Biochemist: The target is a (2Fe-2S) ferredoxin domain-containing protein from Nitrobacteraceae.

Target sequence: MASKPVVTARLRRASPVLVCKKCLGRIDDGKALRKSLKSDLKRRSAKQDVKSPRVVLTSCLGICPKRAVVVANAATLQNGQYLLLSGADASAEAVTALMPDRVP

Starting nanobody, numbered sequentially: QVQLVESGGGLVQAGGSLRLSCAASGRTFSELNMGWFRQAPGKERESVAAILSDGDYTHYADSVKGRFTISRDNSKNTVYLQMNSLKPEDTAVYYCAAKPKLYTADYRFWSYWGQGTQVTVSS

Modelled complex:
């Protein structure tokens, strides 16, 4: 049988933000961090005139910090990088790395 | 505010070792992620090693893995970089940096910087 082509779909929003579920459960303010990420991503997306990305909880990403949450998206992973957030008050700054300004 | 002062730089023969120290002044050292960056002339500042505020979790650039070790002593508000098996390409100004809450290897996100210490590795 001939192989079938991969079906693709166009993104209607900024790329998903991956958040390690286990890491999130290790910190005291994990619920607040998740909530702050969603809010900060929405605000950042509005400034860039794009639909806000979804926050996707994942299994372990191979980095196991004791008291930090591993976060990544397409932008950080293209540079081979993960973000490590110690709590909800890291969220606003993290989203500038997740959604950098467009290069002119 | 946090002040960072590096020491331990100098001239060393290839294959030699140096230990850099960075003394931090401020009340929040235990909440700071600490990192070492380096910059050679004409090159962009690059991450060398980092250690997170609340654990033993560390990151190393591929070029220094197995040769360099970062550590911290929270009782002395000090971060160290042990540099072994030094190579001429390790020649650079080494900077201590601090960042609360968020870790990233991107130097533009780091909040506090030392003045730098020169490391020169001769062949």
């Amino acid at each position: 049988m001939a192989s079938k082509p991969v079906v693709t779909a166009r993104l209607r929003r900024a790329s998903p933000v991956l958040v390690c579920k286990k890491c999130l459960g290790r910190i005291d303010d994990g619920k607040a961090l998740r909530k702050s990420l969603k809010s900060d991503l929405k605000r950042r997306s509005a400034k860039q005139d794009v639909k806000s990305p979804r926050v996707v909880l994942t299994s372990c990403l191979g980095i196991c910090p004791k008291r930090a949450v591993v976060v990544a998206n397409a932008a950080t992973l293209q540079n081979g990088q993960y973000l490590l957030l110690s709590g909800a008050d890291a969220s606003a700054e993290a989203v500038t790395a997740l959604m950098p300004d467009r290069v002119p | 505010q946090v002040q960072l002062v590096e020491s331990g730089g100098g001239l060393v023969q290839a294959g030699g070792s140096l230990r850099l120290s960075c003394a931090a002044s401020g009340r929040t050292f235990s909440e700071l992620n600490m990192g070492w960056f380096r910059q050679a002339p004409g090159k962009e500042r690059e991450s060398v090693a980092a250690i997170l505020s609340d654990g033993d979790y560390t990151h190393y650039a591929d070029s220094v893995k197995g040769r360099f070790t970062i550590s911290r002593d929270n009782s002395k508000n000090t971060v160290y970089l042990q540099m072994n098996s030094l190579k001429p390409e390790d020649t650079a100004v080494y900077y201590c940096a601090a960042k609360p809450k968020l870790y990233t290897a991107d130097y533009r996100f780091w909040s506090y910087w030392g003045q730098g210490t020169q490391v020169t590795v001769s062949s």

All structures and binding changes here are computed predictions, not experimental observations.

In the first trial, what do the binder replacements D56S in CDR2 and A105V in CDR3 do?

Structural biologist: The pair comes out behind in the prediction, so the starting design remains the baseline. Serine rests against the target's K66, which aspartate only grazes. Valine touches the target's Q81 but lacks the hydrogen bond that the alanine backbone makes to it. Either replacement could be responsible.

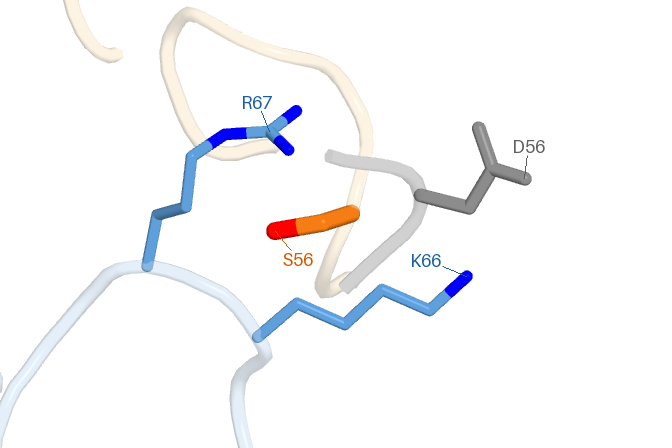
D56S near target K66 and R67, with the old side chain gray, the new one orange and target residues blue. The close-ups each come from a single predicted structure, whose polar contacts are dashed; the text follows the consensus of the predictions, so the two can differ.

Biochemist: What about L52F with Y57V, both in CDR2?

Structural biologist: That falls far behind, and the model cannot place the binder reliably. In the baseline, L52 brushes the target's P65, A68 and L84, while Y57 lies against its I63 and L84. Crowding at 52 or lost hydrophobic cover at 57 could explain it.

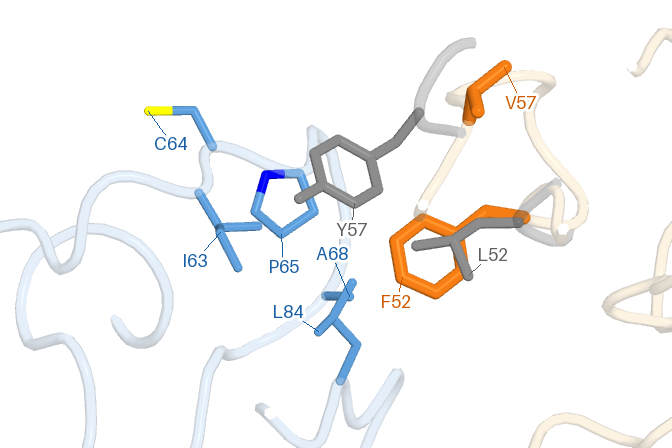
L52F and Y57V laid onto the earlier design's pose, near target I63, P65, A68 and L84.

Biochemist: And K101R in CDR3?

Structural biologist: It comes out about level, so lysine stays. Both residues hydrogen-bond to the target's S86 through their backbone and touch its D89 and A90. Arginine trades the salt bridge with D89 for a hydrogen bond to that residue's backbone, apparently an even exchange.

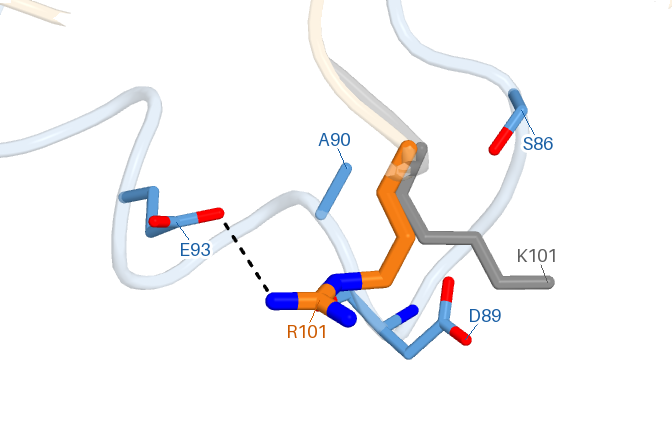
K101R beside target S86, D89, A90 and E93.

Biochemist: How does D54I in CDR2 fare with Y103M in CDR3?

Structural biologist: The prediction puts it behind. Isoleucine still touches the target's R67 but cannot form aspartate's salt bridge. Methionine keeps tyrosine's backbone hydrogen bond and contact with target L84, while binder A105 loses its bond to Q81. The missing charge is a plausible cost, though it isn't isolated.

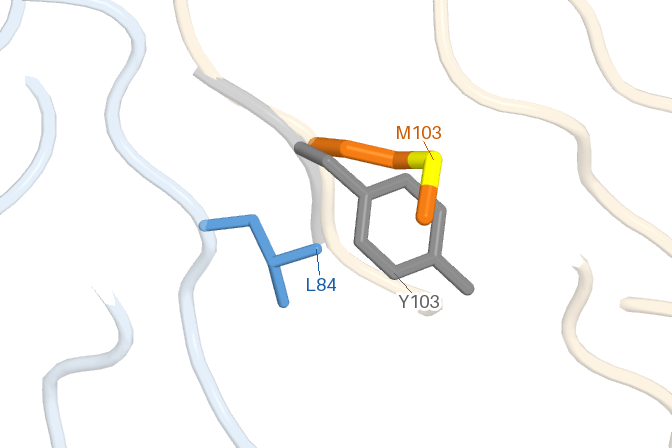
Y103M beside target L84.

Biochemist: What does Y57D do alone?

Structural biologist: It lands far behind, without a dependable binding position. The tyrosine ring covers the target's I63 and L84, and a short, charged side chain probably suits that greasy surface poorly.

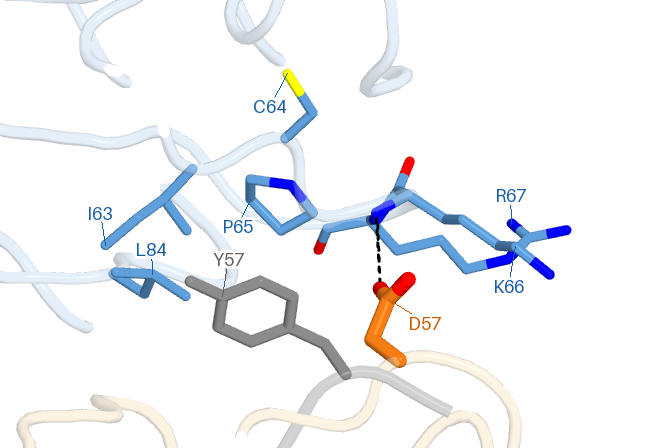
Y57D near target I63, P65 and L84.

Biochemist: And D56S alone?

Structural biologist: This comes out ahead in the prediction and becomes the baseline. Where aspartate hardly reaches the target's K66, serine nestles against it and hydrogen-bonds to its backbone, a likely source of the gain. Binder D54 loses its close packing with R67, and A105 its bond to Q81. The comparison points to A105V as the first trial's liability, although losing the Q81 bond is evidently tolerable.

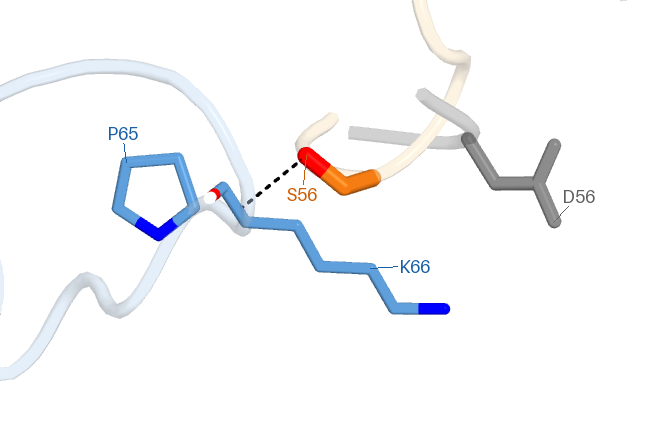
D56S beside target P65 and K66.

Biochemist: On that baseline, what about Y57W with F109S in CDR3?

Structural biologist: Together they trail far behind. Tryptophan retains tyrosine's contacts with target I63 and L84. However, F109 lies across E93, T96 and A97 on a target helix, and serine only skims E93. Uncovering that helix probably hurts, though tryptophan may contribute.

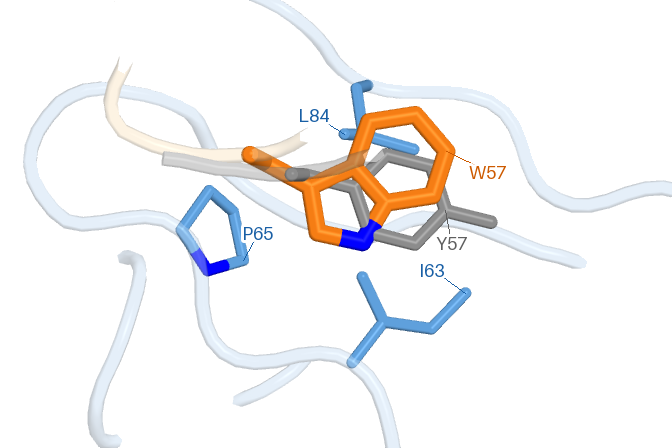
Y57W near target I63, P65 and L84.

Biochemist: How about P100L and Y103F, both in CDR3?

Structural biologist: The prediction places them ahead, and both join the baseline. Neither proline nor leucine at 100 makes steady contact with the target. Phenylalanine, lacking only tyrosine's hydroxyl, keeps the backbone hydrogen bond and packing with L84 on a target strand. Meanwhile, binder L52 settles against target A68, and D54 gains a hydrogen bond to the R67 backbone. The loops may seat better, but neither replacement can take sole credit.

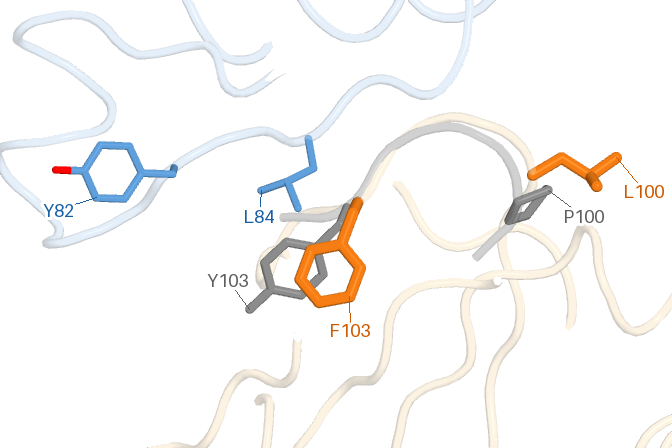
P100L and Y103F, with target Y82 and L84.

Biochemist: What happens with Y57W and F103W?

Structural biologist: That design comes out far behind. Each tryptophan preserves its predecessor's contacts, with target I63 and L84 at 57 and with L84 at 103. Yet binder L52 leaves A68, and D54 and S56 lose their bonds to the target backbone. The larger rings may shift CDR2 out of place.

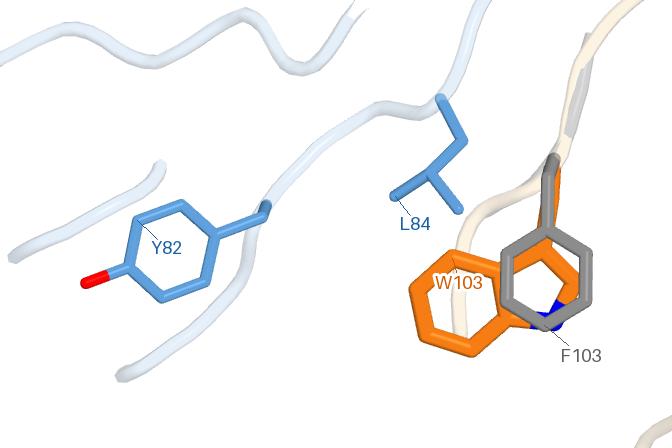
F103W beside target Y82 and L84.

Biochemist: And L52F with Y57L?

Structural biologist: Far behind again, with no trustworthy placement. The baseline's L52 and Y57 meet on target L84, flanked by A68 and I63. Both replacements are hydrophobic, so shape may matter as much as greasiness.

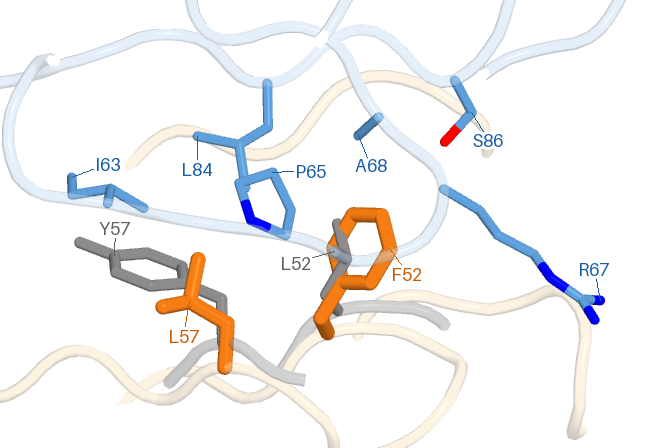
L52F and Y57L near target I63, P65, A68 and L84.

Biochemist: What does L102Y do in CDR3?

Structural biologist: It drops far behind in the prediction. Leucine fits between L85 on a target strand and E93 and A94 on the helix. Tyrosine keeps those contacts and adds L83, while binder Y57, K101 and A105 gain contacts with P65, E93 and Q81, respectively. But L52 leaves A68 and L84, and D54 loses its R67 backbone bond. The ring may tilt the binder, so added contacts need not mean a better fit.

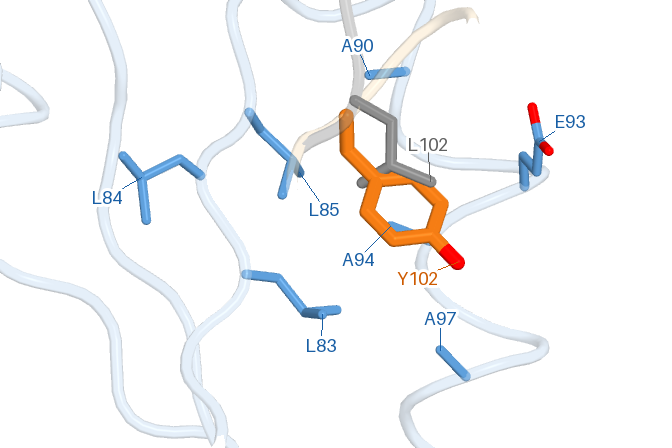
L102Y among target L83, L85, E93 and A94.

Biochemist: And Y57M?

Structural biologist: Methionine ends up far behind. It touches target I63 and L84 as tyrosine does, and reaches P65 too. However, binder L52 loses A68, and D54 and S56 lose their bonds to the target backbone. Tyrosine's particular shape seems to help position this loop.

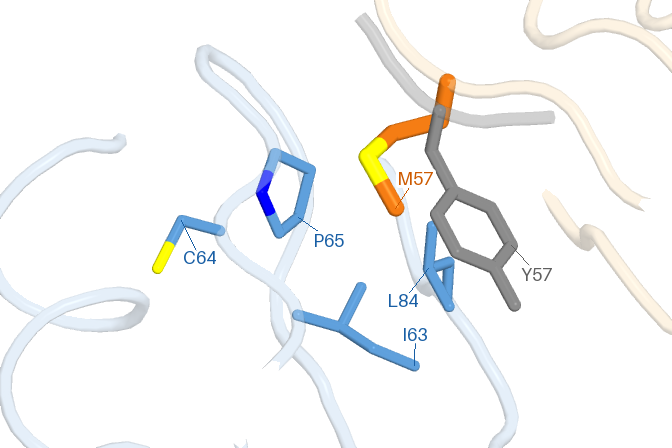
Y57M near target I63, P65 and L84.

Biochemist: How do Y57R and K101E fare?

Structural biologist: They come out far behind, and the binding position is uncertain. Arginine brings charge to the target's I63 and L84 in place of a ring. Glutamate puts a negative charge where lysine touches the target's acidic D89. Either mismatch could be enough.

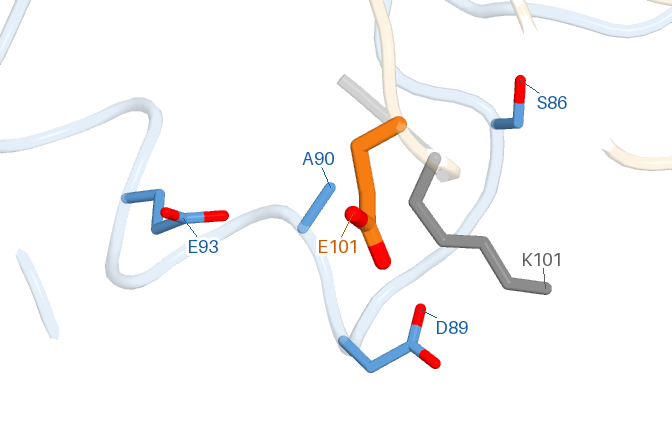
K101E laid onto the earlier design's pose, near target S86, D89, A90 and E93.

Biochemist: What about S56N?

Structural biologist: The baseline stays, as asparagine comes out behind. It only grazes target K66, losing serine's packing and hydrogen bond, and binder D54's bond to the R67 backbone goes too. Like aspartate, it may be too large to tuck in here.

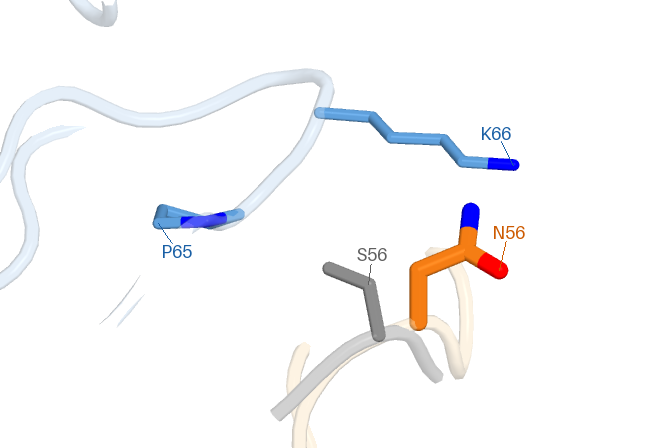
S56N beside target P65 and K66.

Biochemist: And L52F with S56A?

Structural biologist: That pair also finishes behind. Phenylalanine keeps leucine's contacts with target A68 and L84, but alanine, having no hydroxyl, loses steady contact with K66. Binder D54 loses its R67 backbone bond, and F109 its contact with E93. This fits a role for serine's hydroxyl, without clearing L52F.

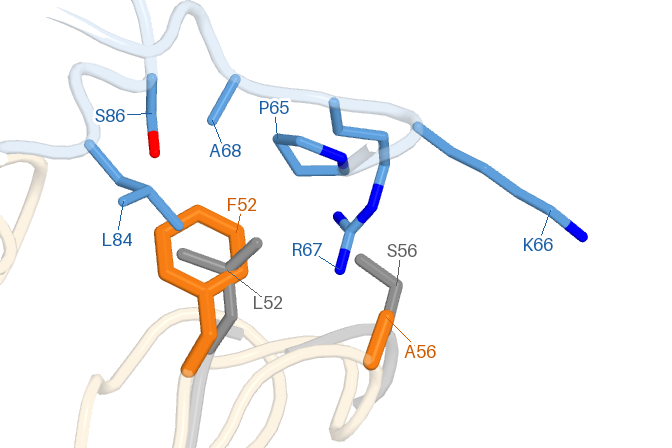
L52F and S56A near target K66, R67, A68 and L84.

Biochemist: What does L102T give?

Structural biologist: It is far behind, with no reliable modelled pose. Threonine is shorter and more polar than leucine, and probably cannot fill the space between target L85, E93 and A94.

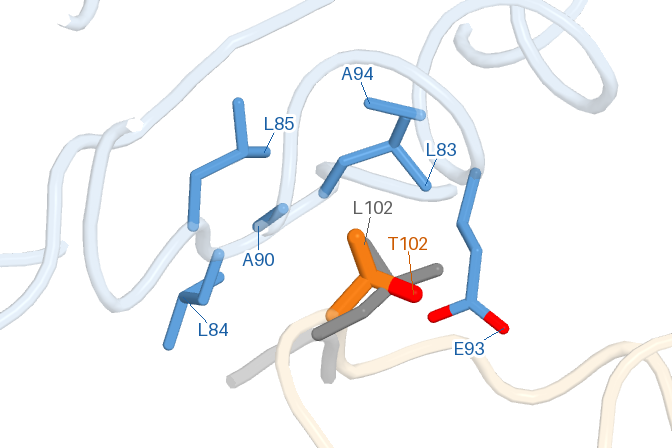
L102T near target L85, E93 and A94.

Biochemist: How about F109V?

Structural biologist: The prediction leaves it far behind. Valine gives up the ring's contacts with target T96 and A97 and scarcely meets E93, while binder D54 loses its R67 backbone bond. Being hydrophobic seems insufficient without phenylalanine's reach.

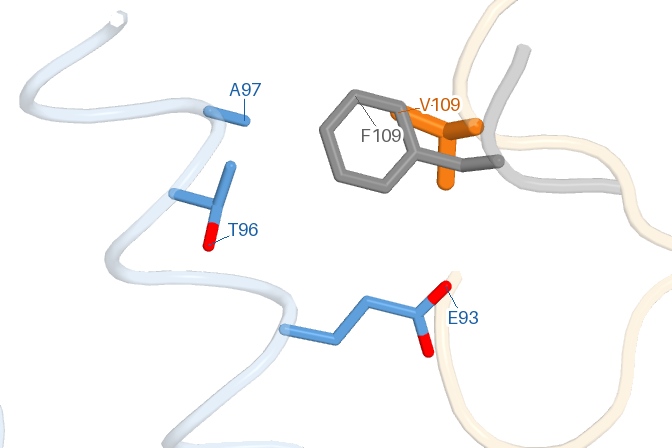
F109V beside target E93, T96 and A97.

Biochemist: And L102N?

Structural biologist: It comes out far behind, and the model finds no convincing placement. Asparagine is near leucine's size, but its polar amide probably suits target L85 and A94 poorly.

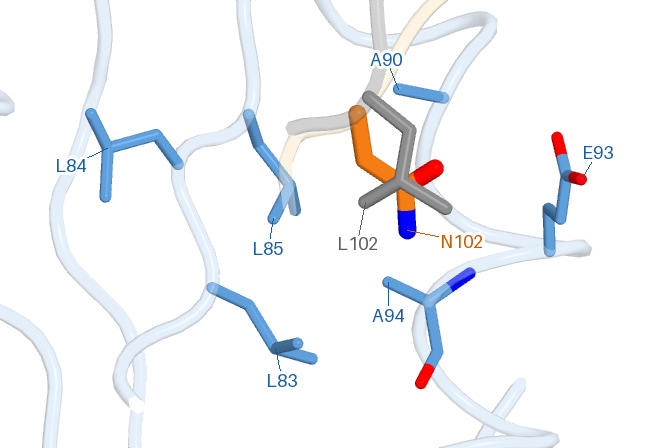
L102N near target L85, E93 and A94.

Biochemist: Which design is best overall?

Structural biologist: The one carrying D56S, P100L and Y103F. It comes out far ahead of the start in the prediction, with a confidently modelled interface.

Its sequence: QVQLVESGGGLVQAGGSLRLSCAASGRTFSELNMGWFRQAPGKERESVAAILSDGSYTHYADSVKGRFTISRDNSKNTVYLQMNSLKPEDTAVYYCAAKLKLFTADYRFWSYWGQGTQVTVSS

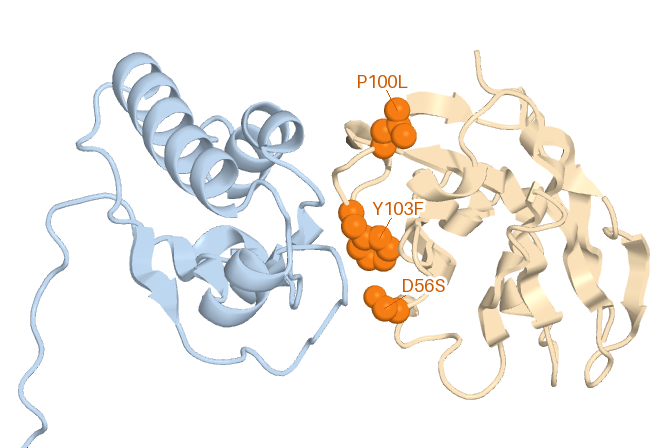
The final complex, with the target pale blue, the binder pale orange and side chains that differ from the start as orange spheres.

Biochemist: So what does this target want from a binder?

Structural biologist: The predictions favor closely fitted hydrophobic side chains at three binder positions: tyrosine at 57 over target I63 and L84, leucine at 102 between L85 and the helix, and phenylalanine at 109 across E93, T96 and A97. Binder L52 and F103 complete the cover of L84, and the backbones of 101 and 103 hydrogen-bond to target S86 and L84. Leucine at 100 is favored only as tested, alongside F103.

Around that core, they favor a small hydroxyl-bearing residue at 56 for the target's K66 backbone. The best design also keeps D54 by target R67, K99 in a salt bridge with E93, and K101 by D89, where arginine appears comparable.

They disfavor charged or flexible substitutes at 57, polar or bulkier residues at 102, and short side chains at 109. Be wary of extra bulk that adds contacts locally while CDR2 loses its hold on the target.